Mutations in an antibody Fv against a Vibrio DUF3293 domain-containing protein

The target, a DUF3293 domain-containing protein from Vibrio: MNIDSQLWAAYSDPYFRFSDEYSCDSFAIITAWNPSSHLLPKDENKRKNQQLSQEINHNYSVEVLVGDKTFSWVEESFAVEMSESHAIWLARKFGQNAIYFVEGEMLYLISCLEDNTKLALGDWRIRCR

The starting Fv, numbered sequentially along each chain: VH: QVQLQESGPGLVKPSETLSLTCTVSGFPLRGKSMHWVRQAPGKGLEWLGVINNRRKPYYNTPFTSRLTISVDTSKNQFSLKLSSVTAADTAVYYCARLDFFTLAHWGQGTLVTVSS VL: EIVLTQSPDFQSVTPKEKVTITCRASQSVEIFLHWYQQKPDQSPKLLIKHVSSLESGIPSRFSGSGSGTDFTLTINSLEAEDAATYYCQQKDGGLITFGQGTKLEIK

Structure prediction before any mutation:
């Protein structure tokens, strides 16, 4: 099963707003909002993210907004110190199509579906607002 | 269910230290940024400071010399101490939890009066 | 420090009237501006986050707009229960600032 090409294109141009300083060489950005890219009511998204927050409670994490360049669209997400494989597993548990992963300076968009797609997006810091 | 409750003495003498505790329930305190906000009678909201998700405090500039915010995760409590108080520190004091960029959860507030 | 200036400080309003409150930031906060309602003897209540996103349970007569430095809270067809003080808020790094407040009273 592959991610829809229009969704993948939208995922390929993310911007980030961190709620606090975050300093980590390797981390994932994950959310429980809108599983399978289907819009949910705000209360349901909040509840799903509370569940995800409990799963990562022992990890070094910071709240982050992920959105387009103007943040006309946003998802409440978490930056989490976690291995790539663990982050993919956790995102699948919450029905997510994709995650972001940072290794050193490089930002990756990673499919959580069976297509094993991983796309390099350049330096993650130029996408921080 | 998230709950925040301020507690402490309602009356403090000038020059003494104001001490308040916020007791939290319905969520683990680990990983959350916790804030103090006050409101003088008839006045607006004034942000005092935060202890962030990594237990580091940040204080509003006018309070940096007098304010201490701390946390005791074993008791699900965080605390405010404001030293050298004057009548200008008379206010309702609120504790609040940050969710992302907003203070979505507030205590009911506690009035502290500074009077001789 | 980012200063938020609200206008007006006070307004007497009639039920069913459309009410507009403004908030101006001393420098751009992009879309990271939020609105709170505080009724007498109550804690502040989050109404709107990120300019225009209504919190769950907030009536649809409330709306927000703006970006950058100029923001507006609108109450379309005011109800008596909307008599309260309204605050805008932003967060920059670890620092939070509030506007000075706008008090609405029913005539």
């Amino acid at each position: 099963m592959n991610i829809d090409s229009q969704l993948w294109a939208a995922y390929s141009d993310p911007y980030f707003r961190f709620s606090d300083e975050y300093s980590c060489d390797s981390f994932a950005i994950i959310t429980a909002w809108n599983p399978s890219s289907h819009l949910l009511p705000k209360d349901e998204n909040k509840r799903k993210n509370q569940q995800l927050s409990q799963e990562i409670n022992h990890n070094y994490s910071v709240e982050v907004l992920v959105g387009d360049k103007t943040f006309s669209w946003v998802e409440e997400s978490f930056a989490v110190e976690m291995s790539e494989s663990h982050a993919i597993w956790l995102a699948r548990k919450f029905g997510q199509n994709a995650i972001y992963f940072v290794e050193g300076e490089m930002l990756y968009l990673i499919s959580c579906l069976e297509d094993n797609t991983k796309l390099a997006l350049g330096d993650w810091r130029i996408r921080c607002r | 269910q998230v709950q925040l409750q301020e507690s402490g003495p309602g009356l403090v003498k000038p020059s003494e230290t104001l001490s308040l505790t916020c007791t939290v329930s319905g969520f683990p305190l680990r990983g959350k940024s916790m804030h103090w906000v006050r409101q003088a009678p008839g006045k607006g909201l004034e942000w005092l400071g935060v202890i962030n998700n990594r237990r580091k405090p940040y204080y509003n500039t006018p309070f940096t010399s007098r304010l201490t915010i701390s946390v005791d995760t074993s008791k699900n409590q965080f605390s405010l101490k404001l030293s050298s108080v004057t009548a200008a520190d008379t206010a309702v004091y609120y504790c609040a939890r940050l969710d992302f960029f907003t203070l979505a959860h507030w205590g009911q507030g506690t009035l502290v009066t500074v009077s001789s | 420090e980012i200063v938020l200036t609200q206008s007006p400080d006070f307004q007497s309003v009639t039920p069913k009237e459309k009410v507009t409150i403004t908030c101006r930031a001393s420098q751009s906060v992009e879309i990271f501006l939020h609105w709170y309602q505080q009724k007498p003897d109550q804690s502040p209540k989050l109404l709107i986050k990120h300019v225009s996103s209504l919190e769950s349970g907030i009536p649809s007569r409330f709306s927000g707009s703006g970006s950058g430095t100029d923001f507006t809270l609108t109450i379309n067809s005011l109800e008596a229960e909307d008599a309260a003080t309204y605050y805008c808020q932003q967060k920059d790094g670890g620092l939070i600032t509030f506007g000075q407040g706008t008090k609405l009273e029913i005539k």

All structures and binding changes described here are computed predictions, not experimental observations.

1. Under heavy Arg30→Pro / light Phe32→Tyr / light Ser56→Glu, predicted affinity goes down sharply. In the parent sequence, light Phe32 rests against target Arg17, Leu65 and Phe71, light Ser56 hydrogen-bonds to target Asp43, and heavy Arg30 grazes target Asn57 and His58. The variant cannot be placed reliably on the target, so the cause is unresolved, though a glutamate near Asp43 could be repelled.

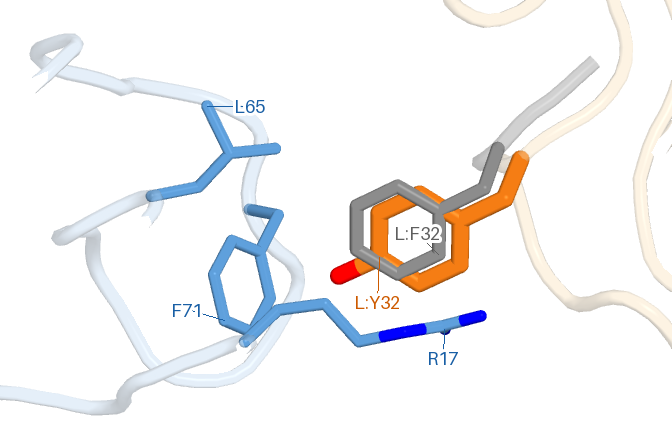
Light Phe32→Tyr, with the old side chain gray, the new one orange, and target Arg17, Leu65 and Phe71 blue. Only one of the repeated predictions is pictured each time, with dashes for its possible hydrogen bonds; the discussion ignores those that don't recur across predictions.

2. The heavy Phe100→Leu variant is predicted to lose much of its affinity. This CDR-H3 phenylalanine lies against target Glu63, Val64, Glu76, Ser77 and Phe78, and its backbone hydrogen-bonds to Glu63. With leucine, no dependable complex emerges. Hydrophobicity alone seems insufficient here, and the site probably needs a broad, flat ring.

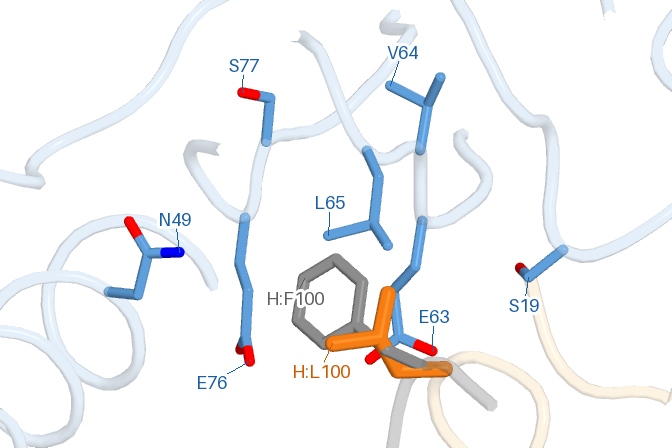
Heavy Phe100→Leu beside target Glu63, Val64, Glu76 and Ser77.

3. Following light Ile31→Tyr, the binder is expected to bind less tightly. Isoleucine in CDR-L1 packs against target Phe71, whereas tyrosine settles on target Thr70. Giving up the nonpolar contact with the phenyl ring is the likely cost.

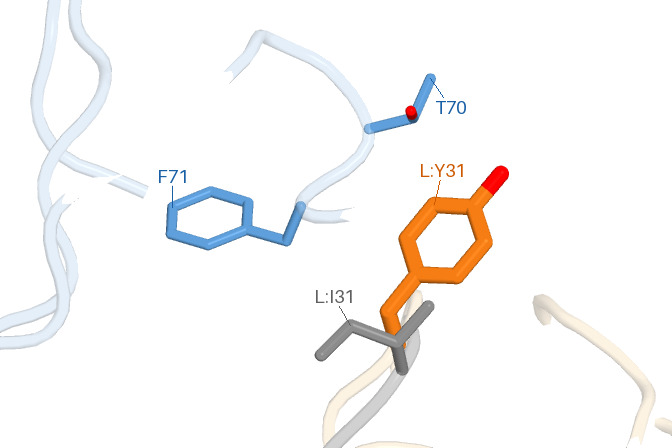
Light Ile31→Tyr beside target Thr70 and Phe71.

4. The prediction is that light Ile31→Met weakens binding. Methionine only brushes target Thr70 and Phe71, and elsewhere light Ser56 loses its hydrogen bond to target Asp43. A flexible, unbranched chain apparently holds Phe71 less well than compact isoleucine does.

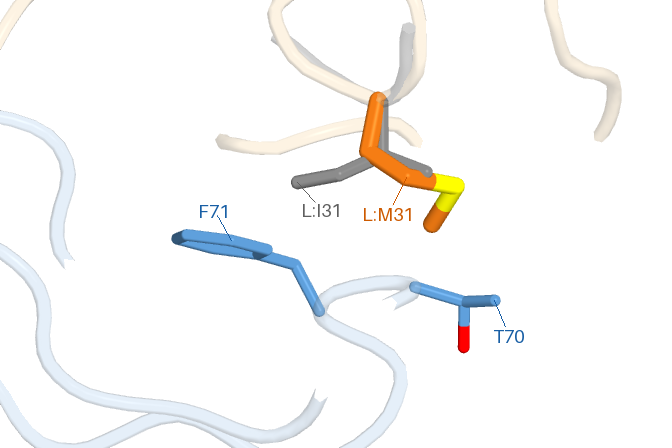
Light Ile31→Met beside target Thr70 and Phe71.

5. Under heavy Arg54→Tyr / heavy Leu98→Pro, computed affinity goes down. Heavy Arg54 leans on target Tyr60. The tyrosine keeps that contact, reaches target Glu21 and Tyr22, and hydrogen-bonds to the backbone of target Ser23. Heavy position 98 skims target Glu63 before and after. These contacts do not explain the loss; proline may strain CDR-H3, but neither mutation is tested alone.

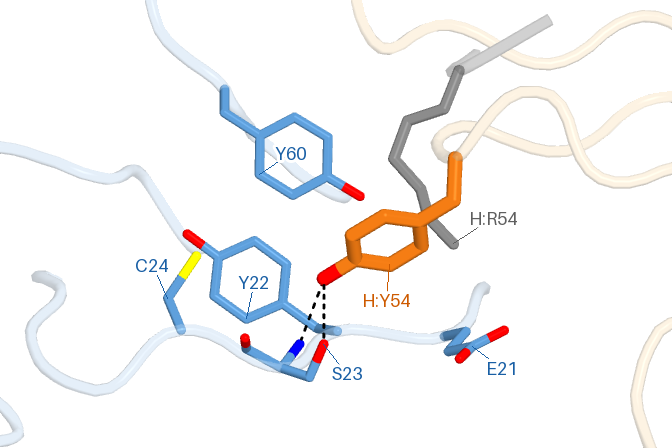
Heavy Arg54→Tyr among target Glu21, Tyr22, Ser23 and Tyr60.

6. The heavy Arg30→Tyr / heavy Tyr58→Ile / light Ser53→Ala variant is predicted to keep roughly the affinity of the parent sequence. The heavy mutations remove faint contacts with target Asn57, His58 and Glu21, and light Ala53 cannot make serine's hydrogen bond to target Lys42. These interactions seem to contribute little here, unless opposing effects cancel. None of the mutations is kept.

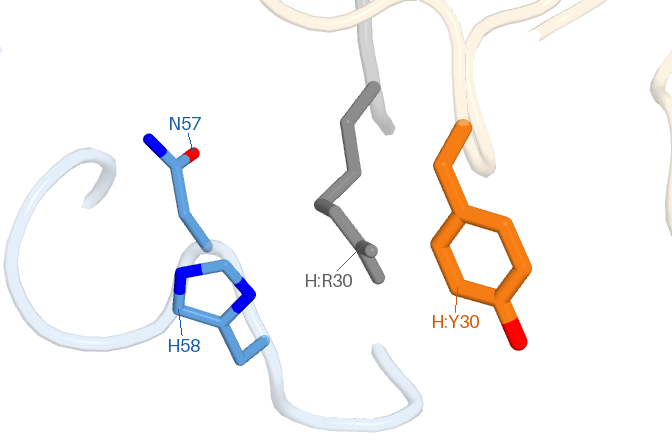
Heavy Arg30→Tyr near target Asn57 and His58.

7. Following light Ile31→Phe / light Glu55→Tyr, the binder is expected to hold the target less tightly. Light Phe31 still meets target Phe71, and light Tyr55 turns a marginal contact with target Lys46 into a hydrogen bond. Heavy Asn53 gains a bond to the backbone of target Glu21, but light Phe32 comes away from target Leu65. The bulkier ring at light position 31 may displace its neighbor, although the pair cannot be separated.

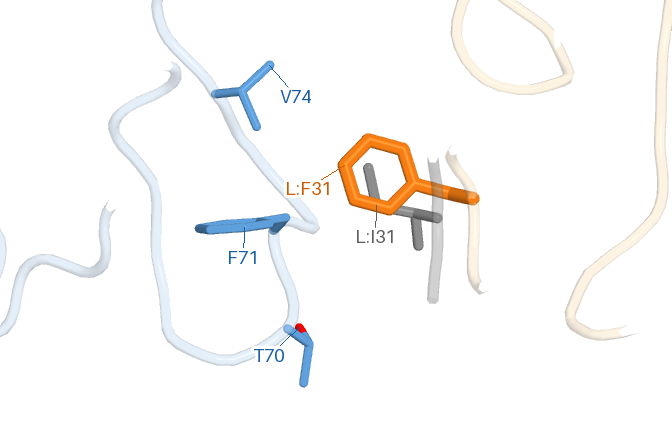
Light Ile31→Phe beside target Thr70, Phe71 and Val74.

8. The prediction is that heavy Arg54→Tyr / heavy Tyr58→Phe / heavy Phe101→Pro greatly weakens binding. No trustworthy arrangement of the complex results. In the parent sequence, heavy Phe101 covers target Arg17, Phe18, Ser19 and Leu65, while heavy Arg54 meets target Tyr60 and heavy Tyr58 hardly reaches target Glu21. Proline is the main suspect, since it removes a well-packed ring and constrains CDR-H3.

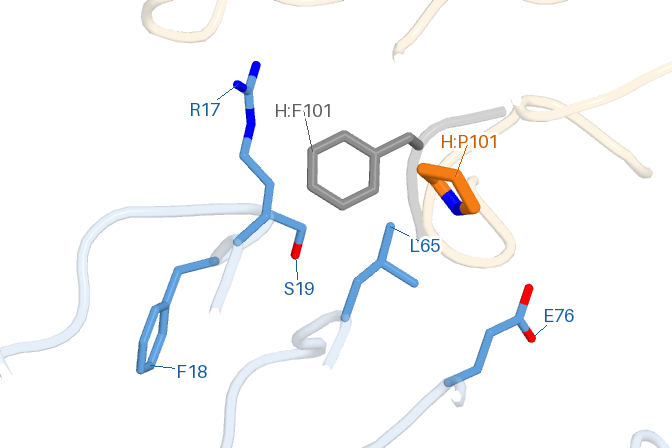
Heavy Phe101→Pro laid onto the earlier design's pose, with target Arg17, Phe18, Ser19 and Leu65.

9. Under heavy Pro28→Ser / heavy Phe100→Val / light Ser53→Thr, predicted affinity falls steeply. The binding geometry is again uncertain. Heavy Pro28 in the parent sequence only grazes target Asn57, and the bond from light Ser53 to target Lys42 looks dispensable in variant 6. Together with variant 2, this points to the missing ring at heavy position 100.

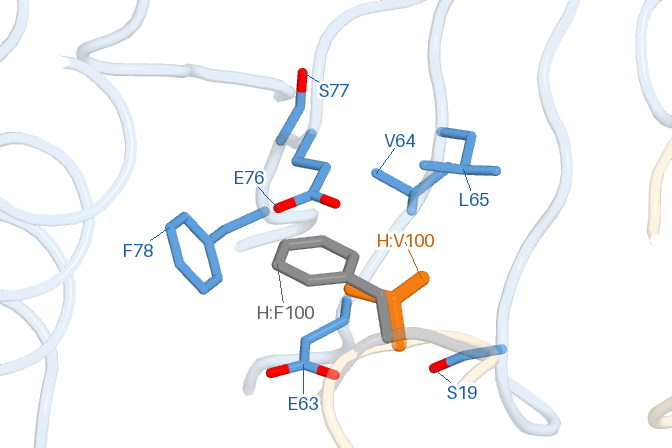
Heavy Phe100→Val laid onto the earlier design's pose, with target Glu63, Val64, Glu76, Ser77 and Phe78.

10. The heavy Lys32→Thr / light Ile31→Leu / light Lys91→Ser variant is expected to lose a great deal of affinity. Light Lys91 bonds through its backbone to target Arg17 and also bonds to the backbone of target Ser19; serine keeps neither link. Light Leu31 scarcely reaches target Phe71, and heavy Thr32 drops faint contacts with target Ser53 and Glu63. Both light mutations plausibly contribute, in unknown shares.

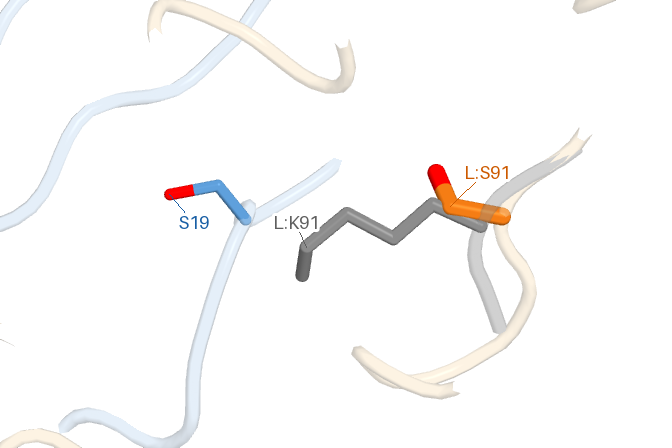
Light Lys91→Ser beside target Ser19.

11. Following heavy Gly31→Tyr / heavy Phe100→Tyr, the binder is predicted to bind more tightly. Where glycine makes no lasting contact, heavy Tyr31 lies against target Asn59 and Tyr60. Heavy Tyr100 keeps most of phenylalanine's contacts, trades target Phe78 for Leu65, and hydrogen-bonds to the backbone of target Ser77. Heavy Asn53 gains a bond to the backbone of target Glu21, while light Ser56 releases target Asp43. The added CDR-H1 packing is a plausible reason, but neither tyrosine is isolated. Both enter the parent sequence.

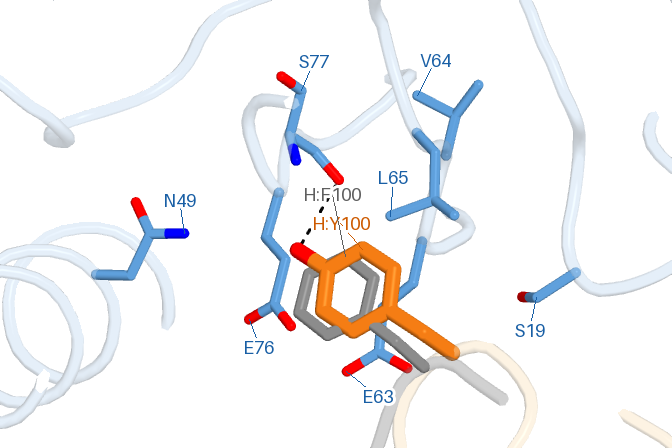
Heavy Phe100→Tyr beside target Glu63, Val64, Leu65, Glu76 and Ser77.

12. The prediction is that heavy Arg54→Leu / heavy Tyr100→Phe / light Gly93→Lys strengthens binding. Heavy Leu54 replaces arginine's hydrogen bond to target Tyr60 with packing against target Glu21 and Tyr60, and heavy Lys56 gains a salt bridge to Glu21. Heavy Phe100 regains target Phe78 while giving up Leu65 and the Ser77 bond. Light Lys93 just reaches target Ser19, where glycine has no stable contact. A better fit around Glu21 may account for the gain. All three mutations are carried forward.

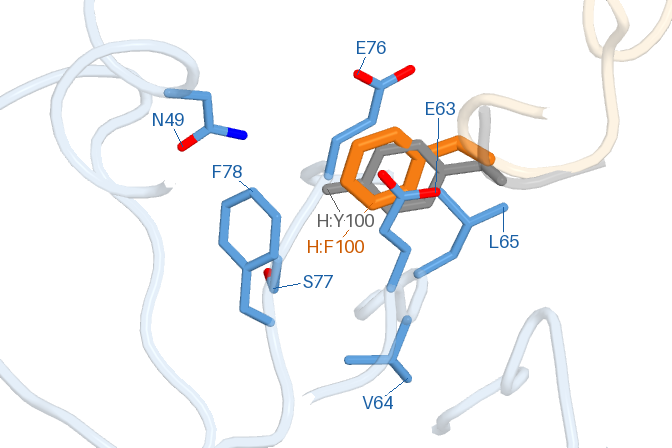
Heavy Tyr100→Phe beside target Glu63, Leu65, Ser77 and Phe78.

13. Under heavy Pro28→Ser / heavy Arg30→Lys / light Gly94→Asn, computed affinity holds about steady. Heavy Ser28 loosens proline's packing against target Asn57, heavy Lys30 loses a glancing contact with target His58, and light Asn94 newly brushes target Asp20 and Glu21. These rim positions appear tolerant, and the parent sequence stands.

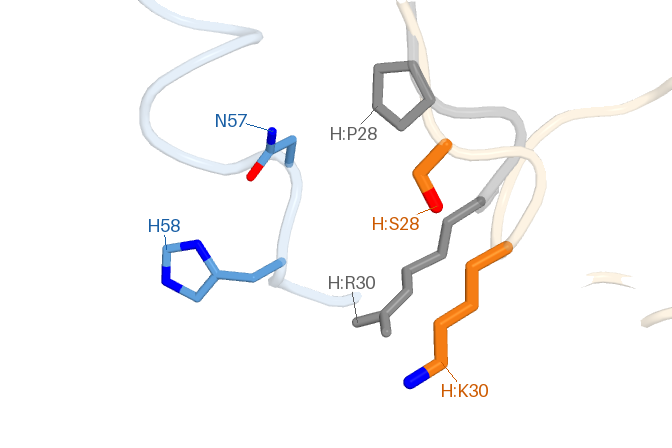
Heavy Pro28→Ser / heavy Arg30→Lys near target Asn57 and His58.

14. The heavy Phe100→Leu / light Glu30→Thr / light Ser53→Thr variant is predicted to suffer a large loss of affinity. Heavy Leu100 retains the backbone bond to target Glu63 and picks up Leu65, but leaves Val64, Ser77 and Phe78. Light Thr30 forfeits the salt bridge to target Arg17, and light Thr53 the hydrogen bond to target Lys42. Variant 2 suggests that leucine alone could do this, and the lost charge pair may add to it.

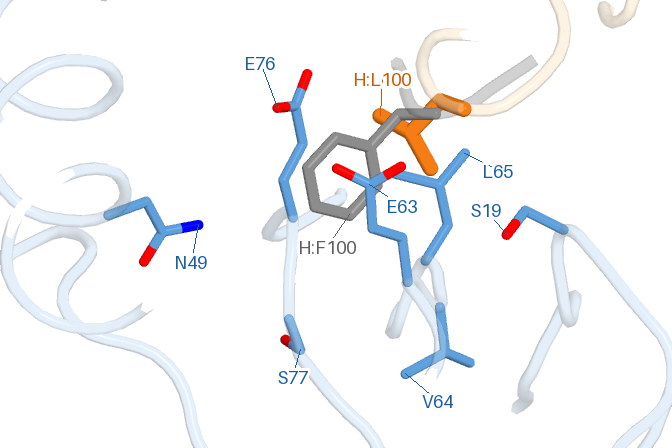
Heavy Phe100→Leu among target Glu63, Val64, Leu65, Glu76 and Ser77.

15. Following heavy Leu98→Arg, the binder is expected to bind more tightly. Leucine only skirts target Ser19, Asp20 and Glu63. Arginine packs against Ser19, hydrogen-bonds to its backbone and forms a salt bridge with Asp20. The gain belongs to this single mutation, probably because a long, positive side chain suits the acidic patch. It joins the parent sequence.

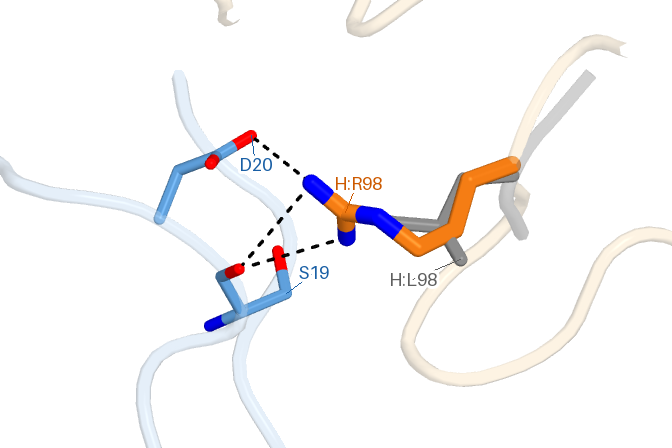
Heavy Leu98→Arg beside target Ser19 and Asp20.

16. The prediction is that heavy Tyr58→Trp / heavy Phe100→Tyr / light Phe32→Leu weakens binding severely. Heavy Trp58 loses tyrosine's hydrogen bond to target Glu21. Light Leu32 keeps target Arg17 but no longer spans Leu65 and Phe71. Heavy Tyr100 bonds to the backbone of target Ser77 and shifts its packing from Ser77 and Phe78 to Leu65. Since that tyrosine is tolerated in variant 11, the other two mutations are the likelier causes.

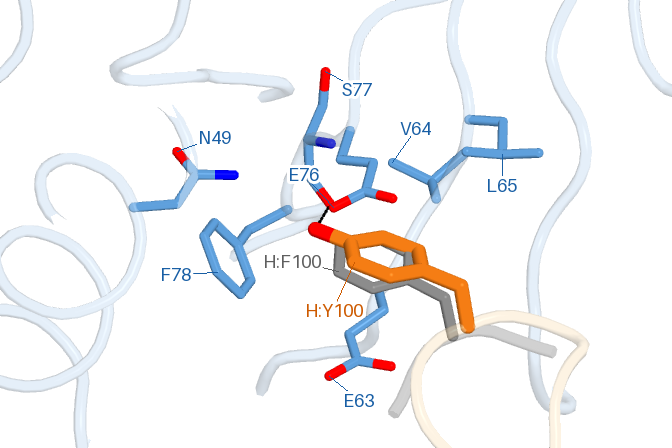
Heavy Phe100→Tyr among target Glu63, Leu65, Ser77 and Phe78.

The best design carries heavy Gly31→Tyr / heavy Arg54→Leu / heavy Leu98→Arg / light Gly93→Lys. Its interface is modelled with confidence, and its predicted binding is far better than that of the starting Fv.

Its sequence: VH: QVQLQESGPGLVKPSETLSLTCTVSGFPLRYKSMHWVRQAPGKGLEWLGVINNLRKPYYNTPFTSRLTISVDTSKNQFSLKLSSVTAADTAVYYCARRDFFTLAHWGQGTLVTVSS VL: EIVLTQSPDFQSVTPKEKVTITCRASQSVEIFLHWYQQKPDQSPKLLIKHVSSLESGIPSRFSGSGSGTDFTLTINSLEAEDAATYYCQQKDKGLITFGQGTKLEIK

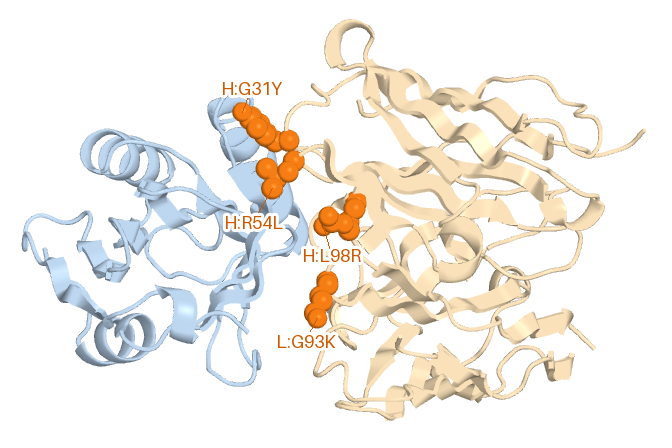
The whole final complex, with the target pale blue, the binder pale orange, and side chains that differ from the start as orange spheres.

The predictions favor an aromatic core. Heavy position 100 needs a ring against target Glu63, Val64 and Glu76, with phenylalanine retained and tyrosine apparently tolerated. Heavy Phe101 and light Phe32 share target Arg17 and Leu65 and look worth keeping, though they are only mutated in combinations. Light position 31 favors isoleucine against target Phe71.

Around that core, the predictions favor complementary charges: heavy Arg98 at target Asp20, which has the most direct support, heavy Lys56 at target Glu21, and light Glu30 at target Arg17 and Arg129. The favored designs also keep light Lys91 bonded to target Ser19 and pack heavy Tyr31 and Leu54 against target Tyr60.

They argue against aliphatic residues at heavy position 100, proline at heavy 98 or 101, and bulky or flexible replacements at light 31. Extra contacts do not by themselves ensure better predicted binding, as variants 5 and 7 show.